User: The target is an endoribonuclease L-PSP/chorismate mutase-like protein from leotiomyceta.

Target sequence: MPIKGGWDPNTGEFYKEINAQIDQAFANVDLALKTAGGKGWSQVYRVNSYHVPINNEALEAMVRNFRKWMPDHEPLWTCVGVTRLGEDDMRVEIEVVAHDPK

Starting minibinder sequence: MKIEVKDGRLKFRIGDDIYDAEILSIEIEENDELGIVKLRLEVKDDDGNKEIAELAGFESNPDYAELLKKLRKKEDKFSFYLN

Folding the sequences together gives this model.
Amino acid sequence: MPIKGGWDPNTGEFYKEINAQIDQAFANVDLALKTAGGKGWSQVYRVNSYHVPINNEALEAMVRNFRKWMPDHEPLWTCVGVTRLGEDDMRVEIEVVAHDPK
Amino acid sequence: MKIEVKDGRLKFRIGDDIYDAEILSIEIEENDELGIVKLRLEVKDDDGNKEIAELAGFESNPDYAELLKKLRKKEDKFSFYLN
């Protein structure tokens, strides 16, 4: 299942502002789910996220996006603060598990 | 991600990396506005280095309810598992 950071899909660069990077990470996950033949976030039941750092601004942006993308349900969500992700400018990485699109 | 607390140790795996450290303290903070529970754990690795491990998730997750119950009892030995 998708593991996505908040890179711009056209340039591969990361927004420096955390709200923008998290917003883009959610959009990247949506694209990956739909590309796999699903309906997007509505089929997601588990979310793990990784943050550099975990702080109130990041958590607020995550919850805002959960409410925006999944207004009718709430997934199981656990997040953890880590010291570094796969890219120097990556501040969030989101892993999801979704129901089979059948 | 799989997070385990057992025998006073915090264990979890991110990819191929395994984290395993002694828990020195646990702080719990609830945020009703966001509907989340935050855990802040002071941990010590086997080399004696101390660090802070931070975890969070939705209050509605039943694993957090079980965790809170165990922590409020202040048991010296407890185990829990977060999915």

Reply: The structures and binding effects here are all predictions, not measurements, and may be mistaken.

User: Binder Ser60, in a loop, hydrogen-bonds to target Glu74. What does S60Y do?

Reply: The modelled interface deteriorates. Tyr60 reaches the target's Pro75 backbone and Leu76, but the bond to Glu74 goes, and binder Phe58 loses target Glu74 and Pro75. The larger side chain probably disturbs its neighbour's fit.

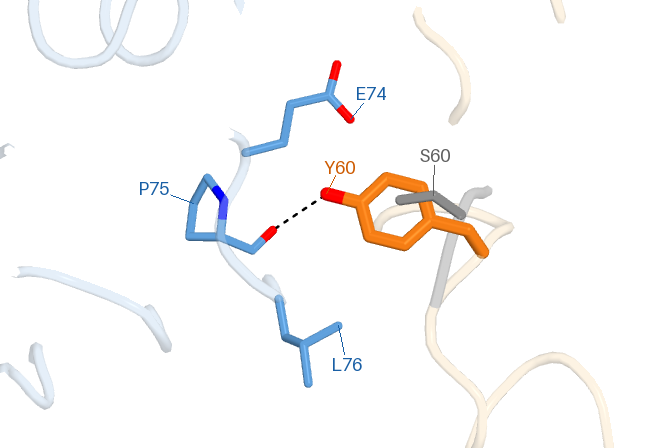
S60Y beside target Glu74, Pro75 and Leu76, with the old side chain gray, the new one orange and target residues blue. The close-ups each come from a single predicted structure, whose polar contacts are dashed; some don't hold up in repeat predictions, and the text doesn't count them.

User: And K38W? That strand lysine hydrogen-bonds to target Asn56 and lies against Leu59.

Reply: The modelled interface improves, making this mutant the current lead. Trp38 covers target Ile54, Asn55, Asn56 and Leu59. A broad ring on this partly hydrophobic patch seems worth more than the lysine's hydrogen bond.

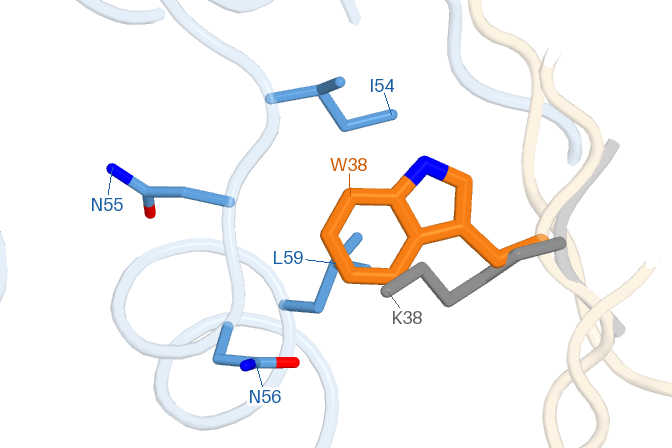
K38W with target Ile54, Asn55, Asn56 and Leu59.

User: What about L34P with L55D? Loop residue Leu34 touches target Glu60 and Val63 and has a backbone bond to Arg67, while strand residue Leu55 rests on target Val80.

Reply: The modelled interface deteriorates sharply, and no reliable binding arrangement emerges. Proline may distort the loop, or aspartate may bring charge against a nonpolar surface; the two cannot be separated.

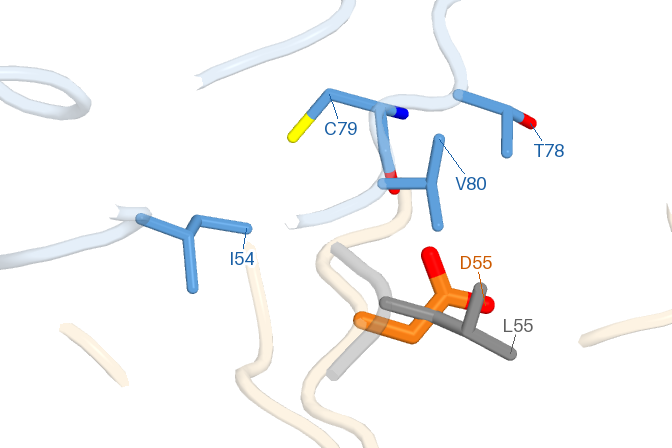
L55D, overlaid on the earlier pose, with target Ile54, Thr78, Cys79 and Val80.

User: Binder Met1 lies against target Asn48, Tyr50, Thr78 and Val80. How does M1L fare?

Reply: The modelled interface is essentially unchanged, so Met1 stays. Leucine keeps those contacts except Thr78, and binder Phe12 leaves target Val80. A similarly sized hydrophobic side chain apparently serves about as well.

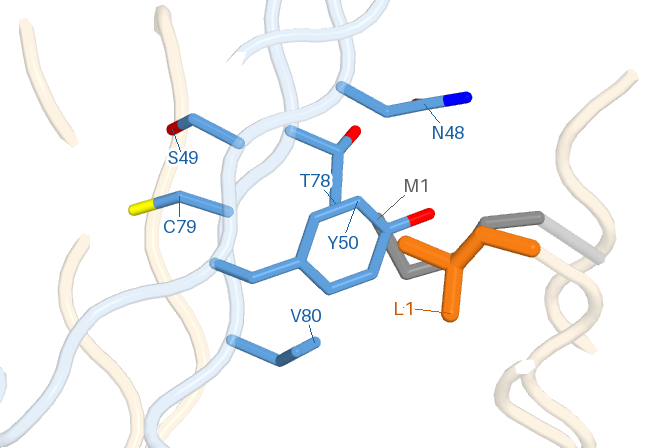
M1L with target Asn48, Tyr50, Thr78 and Val80.

User: What if S60V replaces the serine that bonds to target Glu74?

Reply: The modelled interface deteriorates. Valine cannot make that hydrogen bond and only grazes Glu74. Binder Phe58 again loses Glu74, suggesting that serine helps seat this whole segment.

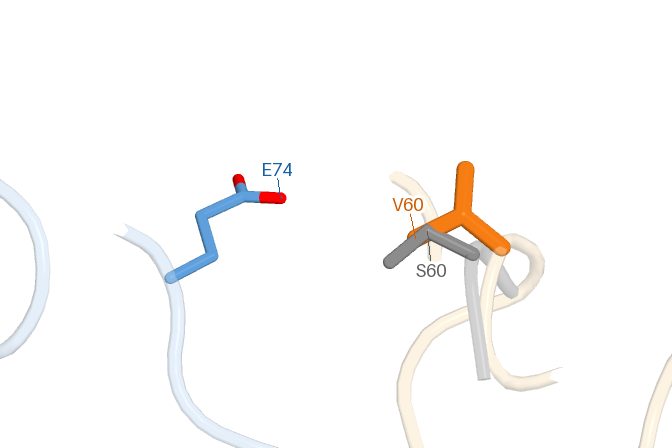
S60V beside target Glu74.

User: Consider L34N with F58T. Leu34 meets target Glu60, Val63 and Arg67. Strand residue Phe58 sits against target Phe66, Glu74, Pro75 and Trp77, pairing backbones with Trp77.

Reply: Here the modelled interface deteriorates severely, with no dependable placement of the binder. Both substitutions trade hydrophobic side chains for polar ones, probably removing important packing, though neither is tested alone.

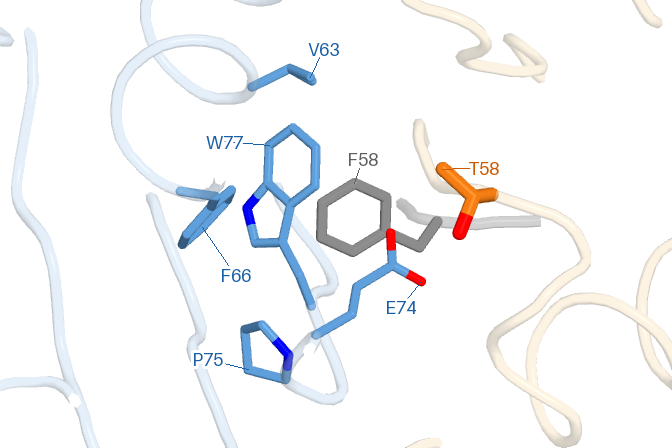
F58T, overlaid on the earlier pose, with target Val63, Phe66, Glu74, Pro75 and Trp77.

User: How about A56V with N61D? Strand residue Ala56 touches target Leu59 and pairs backbones with Cys79; loop residue Asn61 touches target Leu76.

Reply: The modelled interface deteriorates. Val56 adds packing on target Ile54 and Cys79, and Asp61 forms a salt bridge with target Arg46. However, the bonds from binder Ser60 to Glu74 and binder Glu33 to Arg67 disappear. Either substitution might shift the binder enough to outweigh the gains.

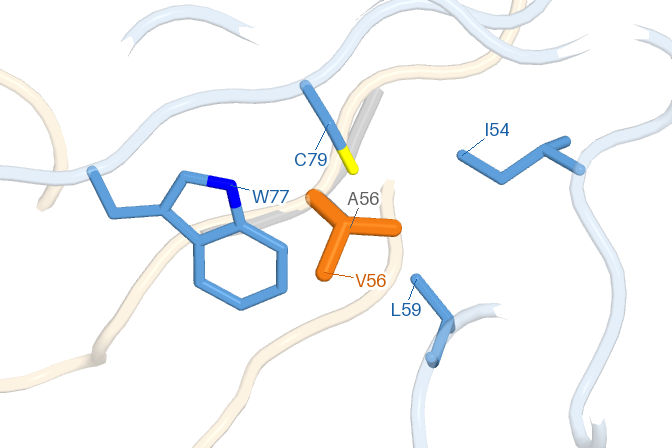
A56V with target Ile54, Leu59, Trp77 and Cys79.

User: Binder Ile3, on a strand, and Leu82, in a loop, only brush target Thr78. What comes of I3D with L82F?

Reply: Together, they make the modelled interface deteriorate. Phe82 settles on Thr78 and Asp3 makes no lasting contact, while binder Met1 loses target Asn48, Tyr50 and Val80. Either change could be dislodging the binder's N-terminus.

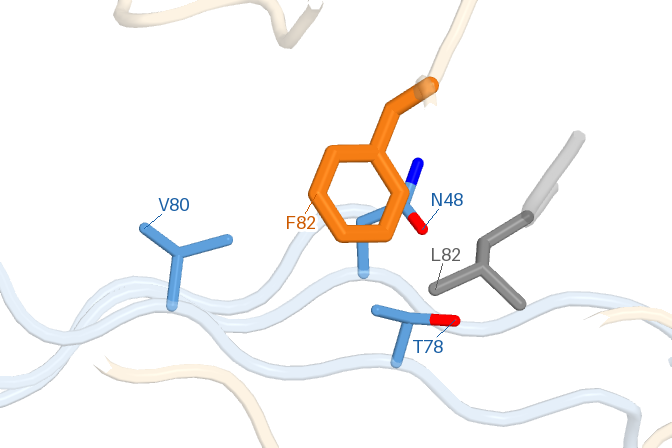
L82F, with the old binder overlaid on the new pose, near target Asn48, Thr78 and Val80.

User: And D17E with F58Y? Strand residue Asp17 has no regular target partner, and Phe58 occupies the patch of target Phe66, Glu74, Pro75 and Trp77.

Reply: The modelled interface improves, and both substitutions enter the current lead. Tyr58 preserves the ring's contacts and backbone pairing, while Glu17 has no regular partner either. Binder Asn61 gains a hydrogen bond to target Thr78 and binder Pro62 meets target Leu76, though contacts with target Arg67 and Leu59 are trimmed. The segment may sit better, but neither substitution can take sole credit.

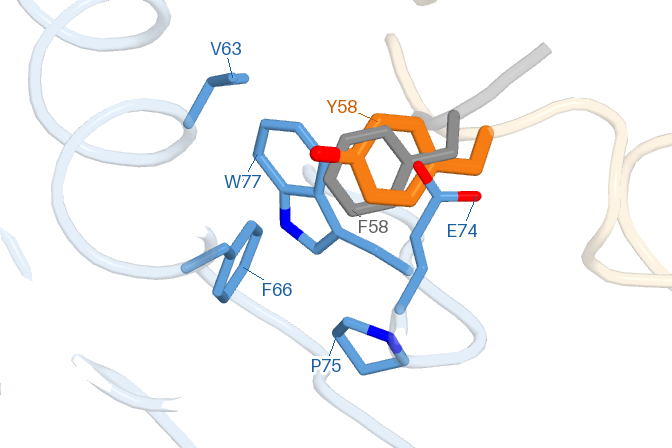
F58Y with target Val63, Phe66, Glu74, Pro75 and Trp77.

User: Binder Asn61 now touches target Leu76 and bonds to Thr78. What does N61L do?

Reply: The modelled interface deteriorates greatly. Leucine still touches Leu76 but loses the Thr78 bond; binder Ser60 also releases Glu74, and Pro62 leaves Leu76. Asparagine's neutral amide probably anchors this loop.

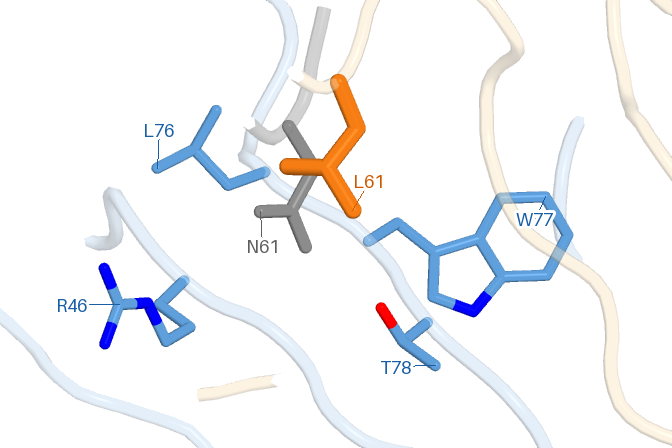
N61L with target Arg46, Leu76, Trp77 and Thr78.

User: Gly15, in a binder loop, has no consistent target contact. What about G15R?

Reply: The modelled interface holds about level, so the current lead stands. Arg15 forms a salt bridge with target Glu93, but the cost of pulling charges from water may offset it.

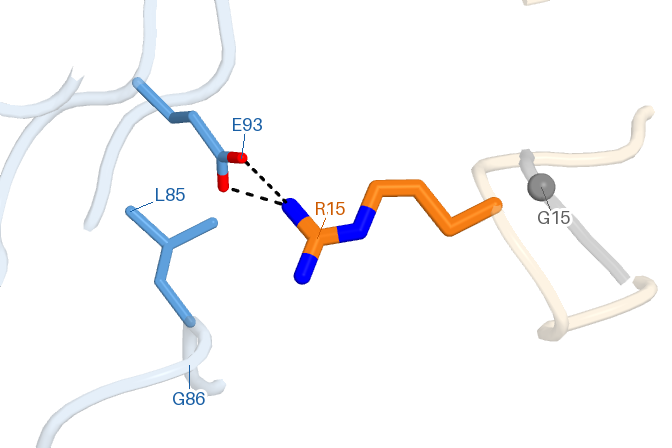
G15R with target Leu85, Gly86 and Glu93.

User: Suppose G15R comes with G35R, on a binder strand. Neither glycine consistently touches the target.

Reply: The modelled interface deteriorates drastically, leaving no trustworthy pose. Since G15R alone is neutral, G35R is the likely cause, by itself or in combination. Glycine may provide a backbone shape or clearance that arginine cannot.

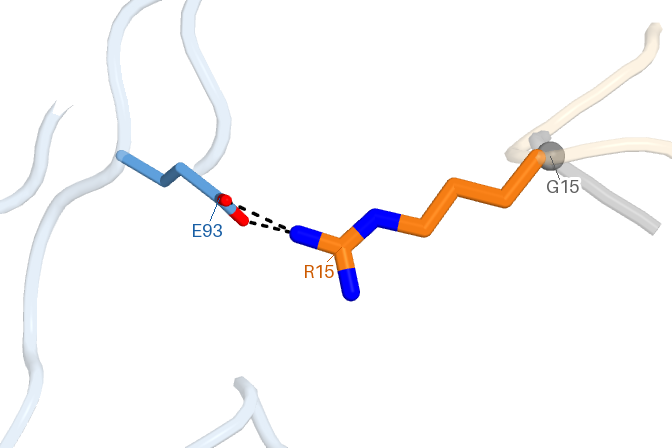
G15R, from the double mutant, with target Glu93.

User: Strand residue Glu54 leans on target Ile54 and pairs backbones with Gly81. How does E54S do?

Reply: There is little change in the modelled interface, and Glu54 stays. Serine loses Ile54 but keeps the Gly81 bond, so the backbone seems to matter most here.

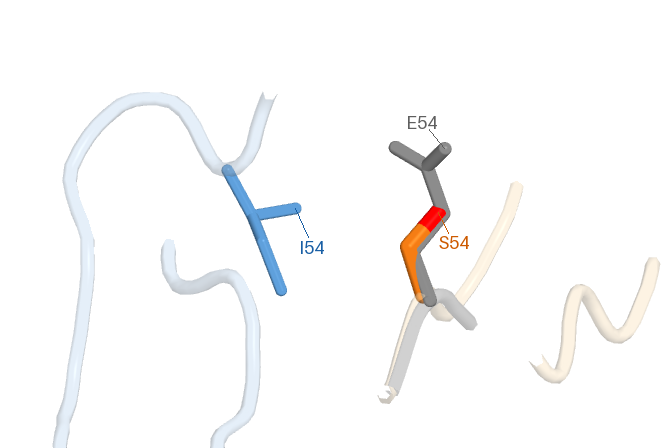
E54S beside target Ile54.

User: What about G15R with L68V? Like Gly15, Leu68 in the binder's helix has no stable target contact.

Reply: The modelled interface improves, and the current lead takes both. Arg15 bridges to target Glu93, while Val68 stays off the interface. Binder Glu33 regains Arg67, Ala56 regains Leu59 and Tyr58 reaches target Val63, though Leu55 and Pro62 lose their packing. Because G15R alone is neutral, L68V appears to matter, perhaps through the binder's internal packing; direct contacts do not explain it.

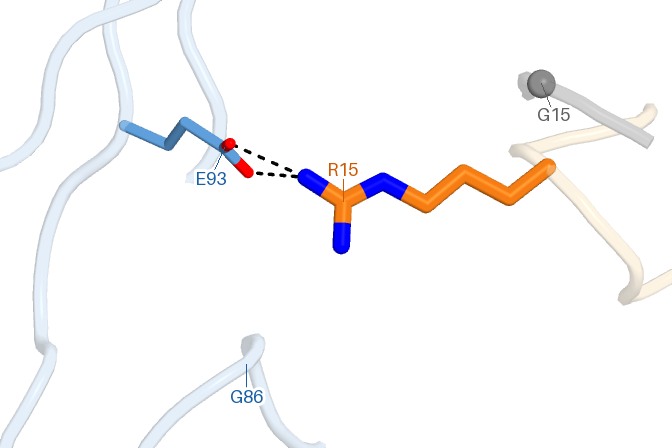
G15R, from the mutant that also has L68V, with target Gly86 and Glu93.

User: And M1F with S60Q? Met1 currently touches target Asn48, Tyr50 and Val80, and Ser60 bonds to target Glu74.

Reply: With this pair, the modelled interface deteriorates. Phe1 adds target Thr78 and Cys79, and Gln60 keeps the Glu74 bond, but binder Tyr58 loses Glu74. That echoes the other Ser60 substitutions and suggests size matters there, although M1F could also contribute.

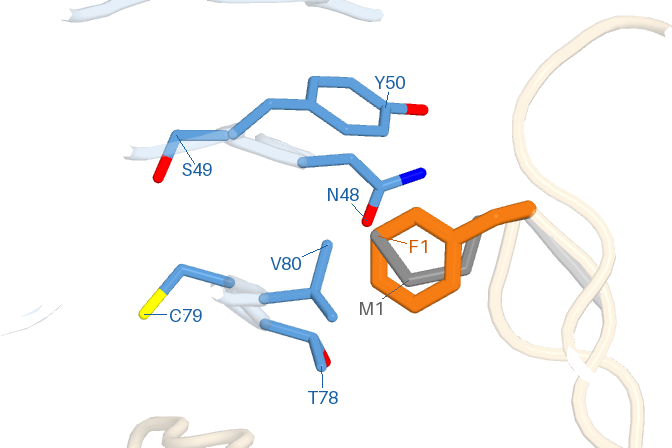
M1F with target Asn48, Ser49, Tyr50, Thr78, Cys79 and Val80.

User: Strand residue Ile14 lies against target Tyr50 and Val82. What does I14A do?

Reply: The modelled interface improves, and this mutant becomes the current lead. Ala14 touches target Tyr50 and Val80, and binder Arg15 now rests on Tyr50 too. The smaller side chain probably lets this region settle closer.

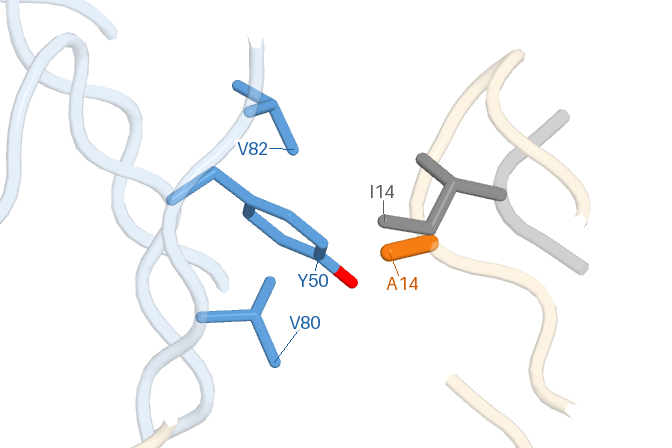
I14A with target Tyr50, Val80 and Val82.

User: Which design is best overall?

Reply: The one carrying I14A, G15R, D17E, K38W, F58Y and L68V. Its modelled interface is greatly improved over the start and is predicted with confidence.

Final sequence: MKIEVKDGRLKFRARDEIYDAEILSIEIEENDELGIVWLRLEVKDDDGNKEIAELAGYESNPDYAELVKKLRKKEDKFSFYLN

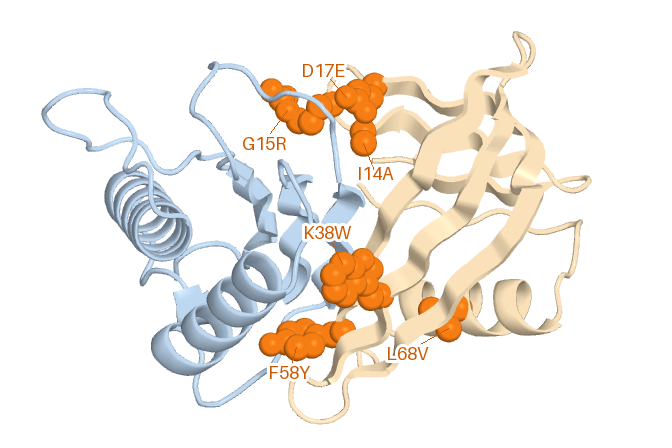
The whole final complex, with the target pale blue, the binder pale orange and side chains that differ from the start as orange spheres.

User: What does this target want from a binder?

Reply: The predictions favor a strand whose backbone at binder positions 54, 56 and 58 pairs with target Gly81, Cys79 and Trp77. Around it, they favor an aromatic ring at 58 against target Phe66 and Pro75, tryptophan at 38 over target Ile54 and Leu59, and methionine or leucine at 1 near target Tyr50 and Val80. Alanine suits position 14, and the best design keeps hydrophobic Leu34 and Leu55 on target Val63 and Val80.

The adjoining loop does best with small, polar Ser60 bonding to target Glu74 and Asn61 bonding to target Thr78. Arg15 can pair with target Glu93, but is not predicted to help alone.

The predictions argue against larger side chains at 60, leucine at 61 and arginine at 35. Proline or polar replacements at 34, and polar, nonaromatic ones at 55 or 58, also look risky, though that evidence comes only from double mutants.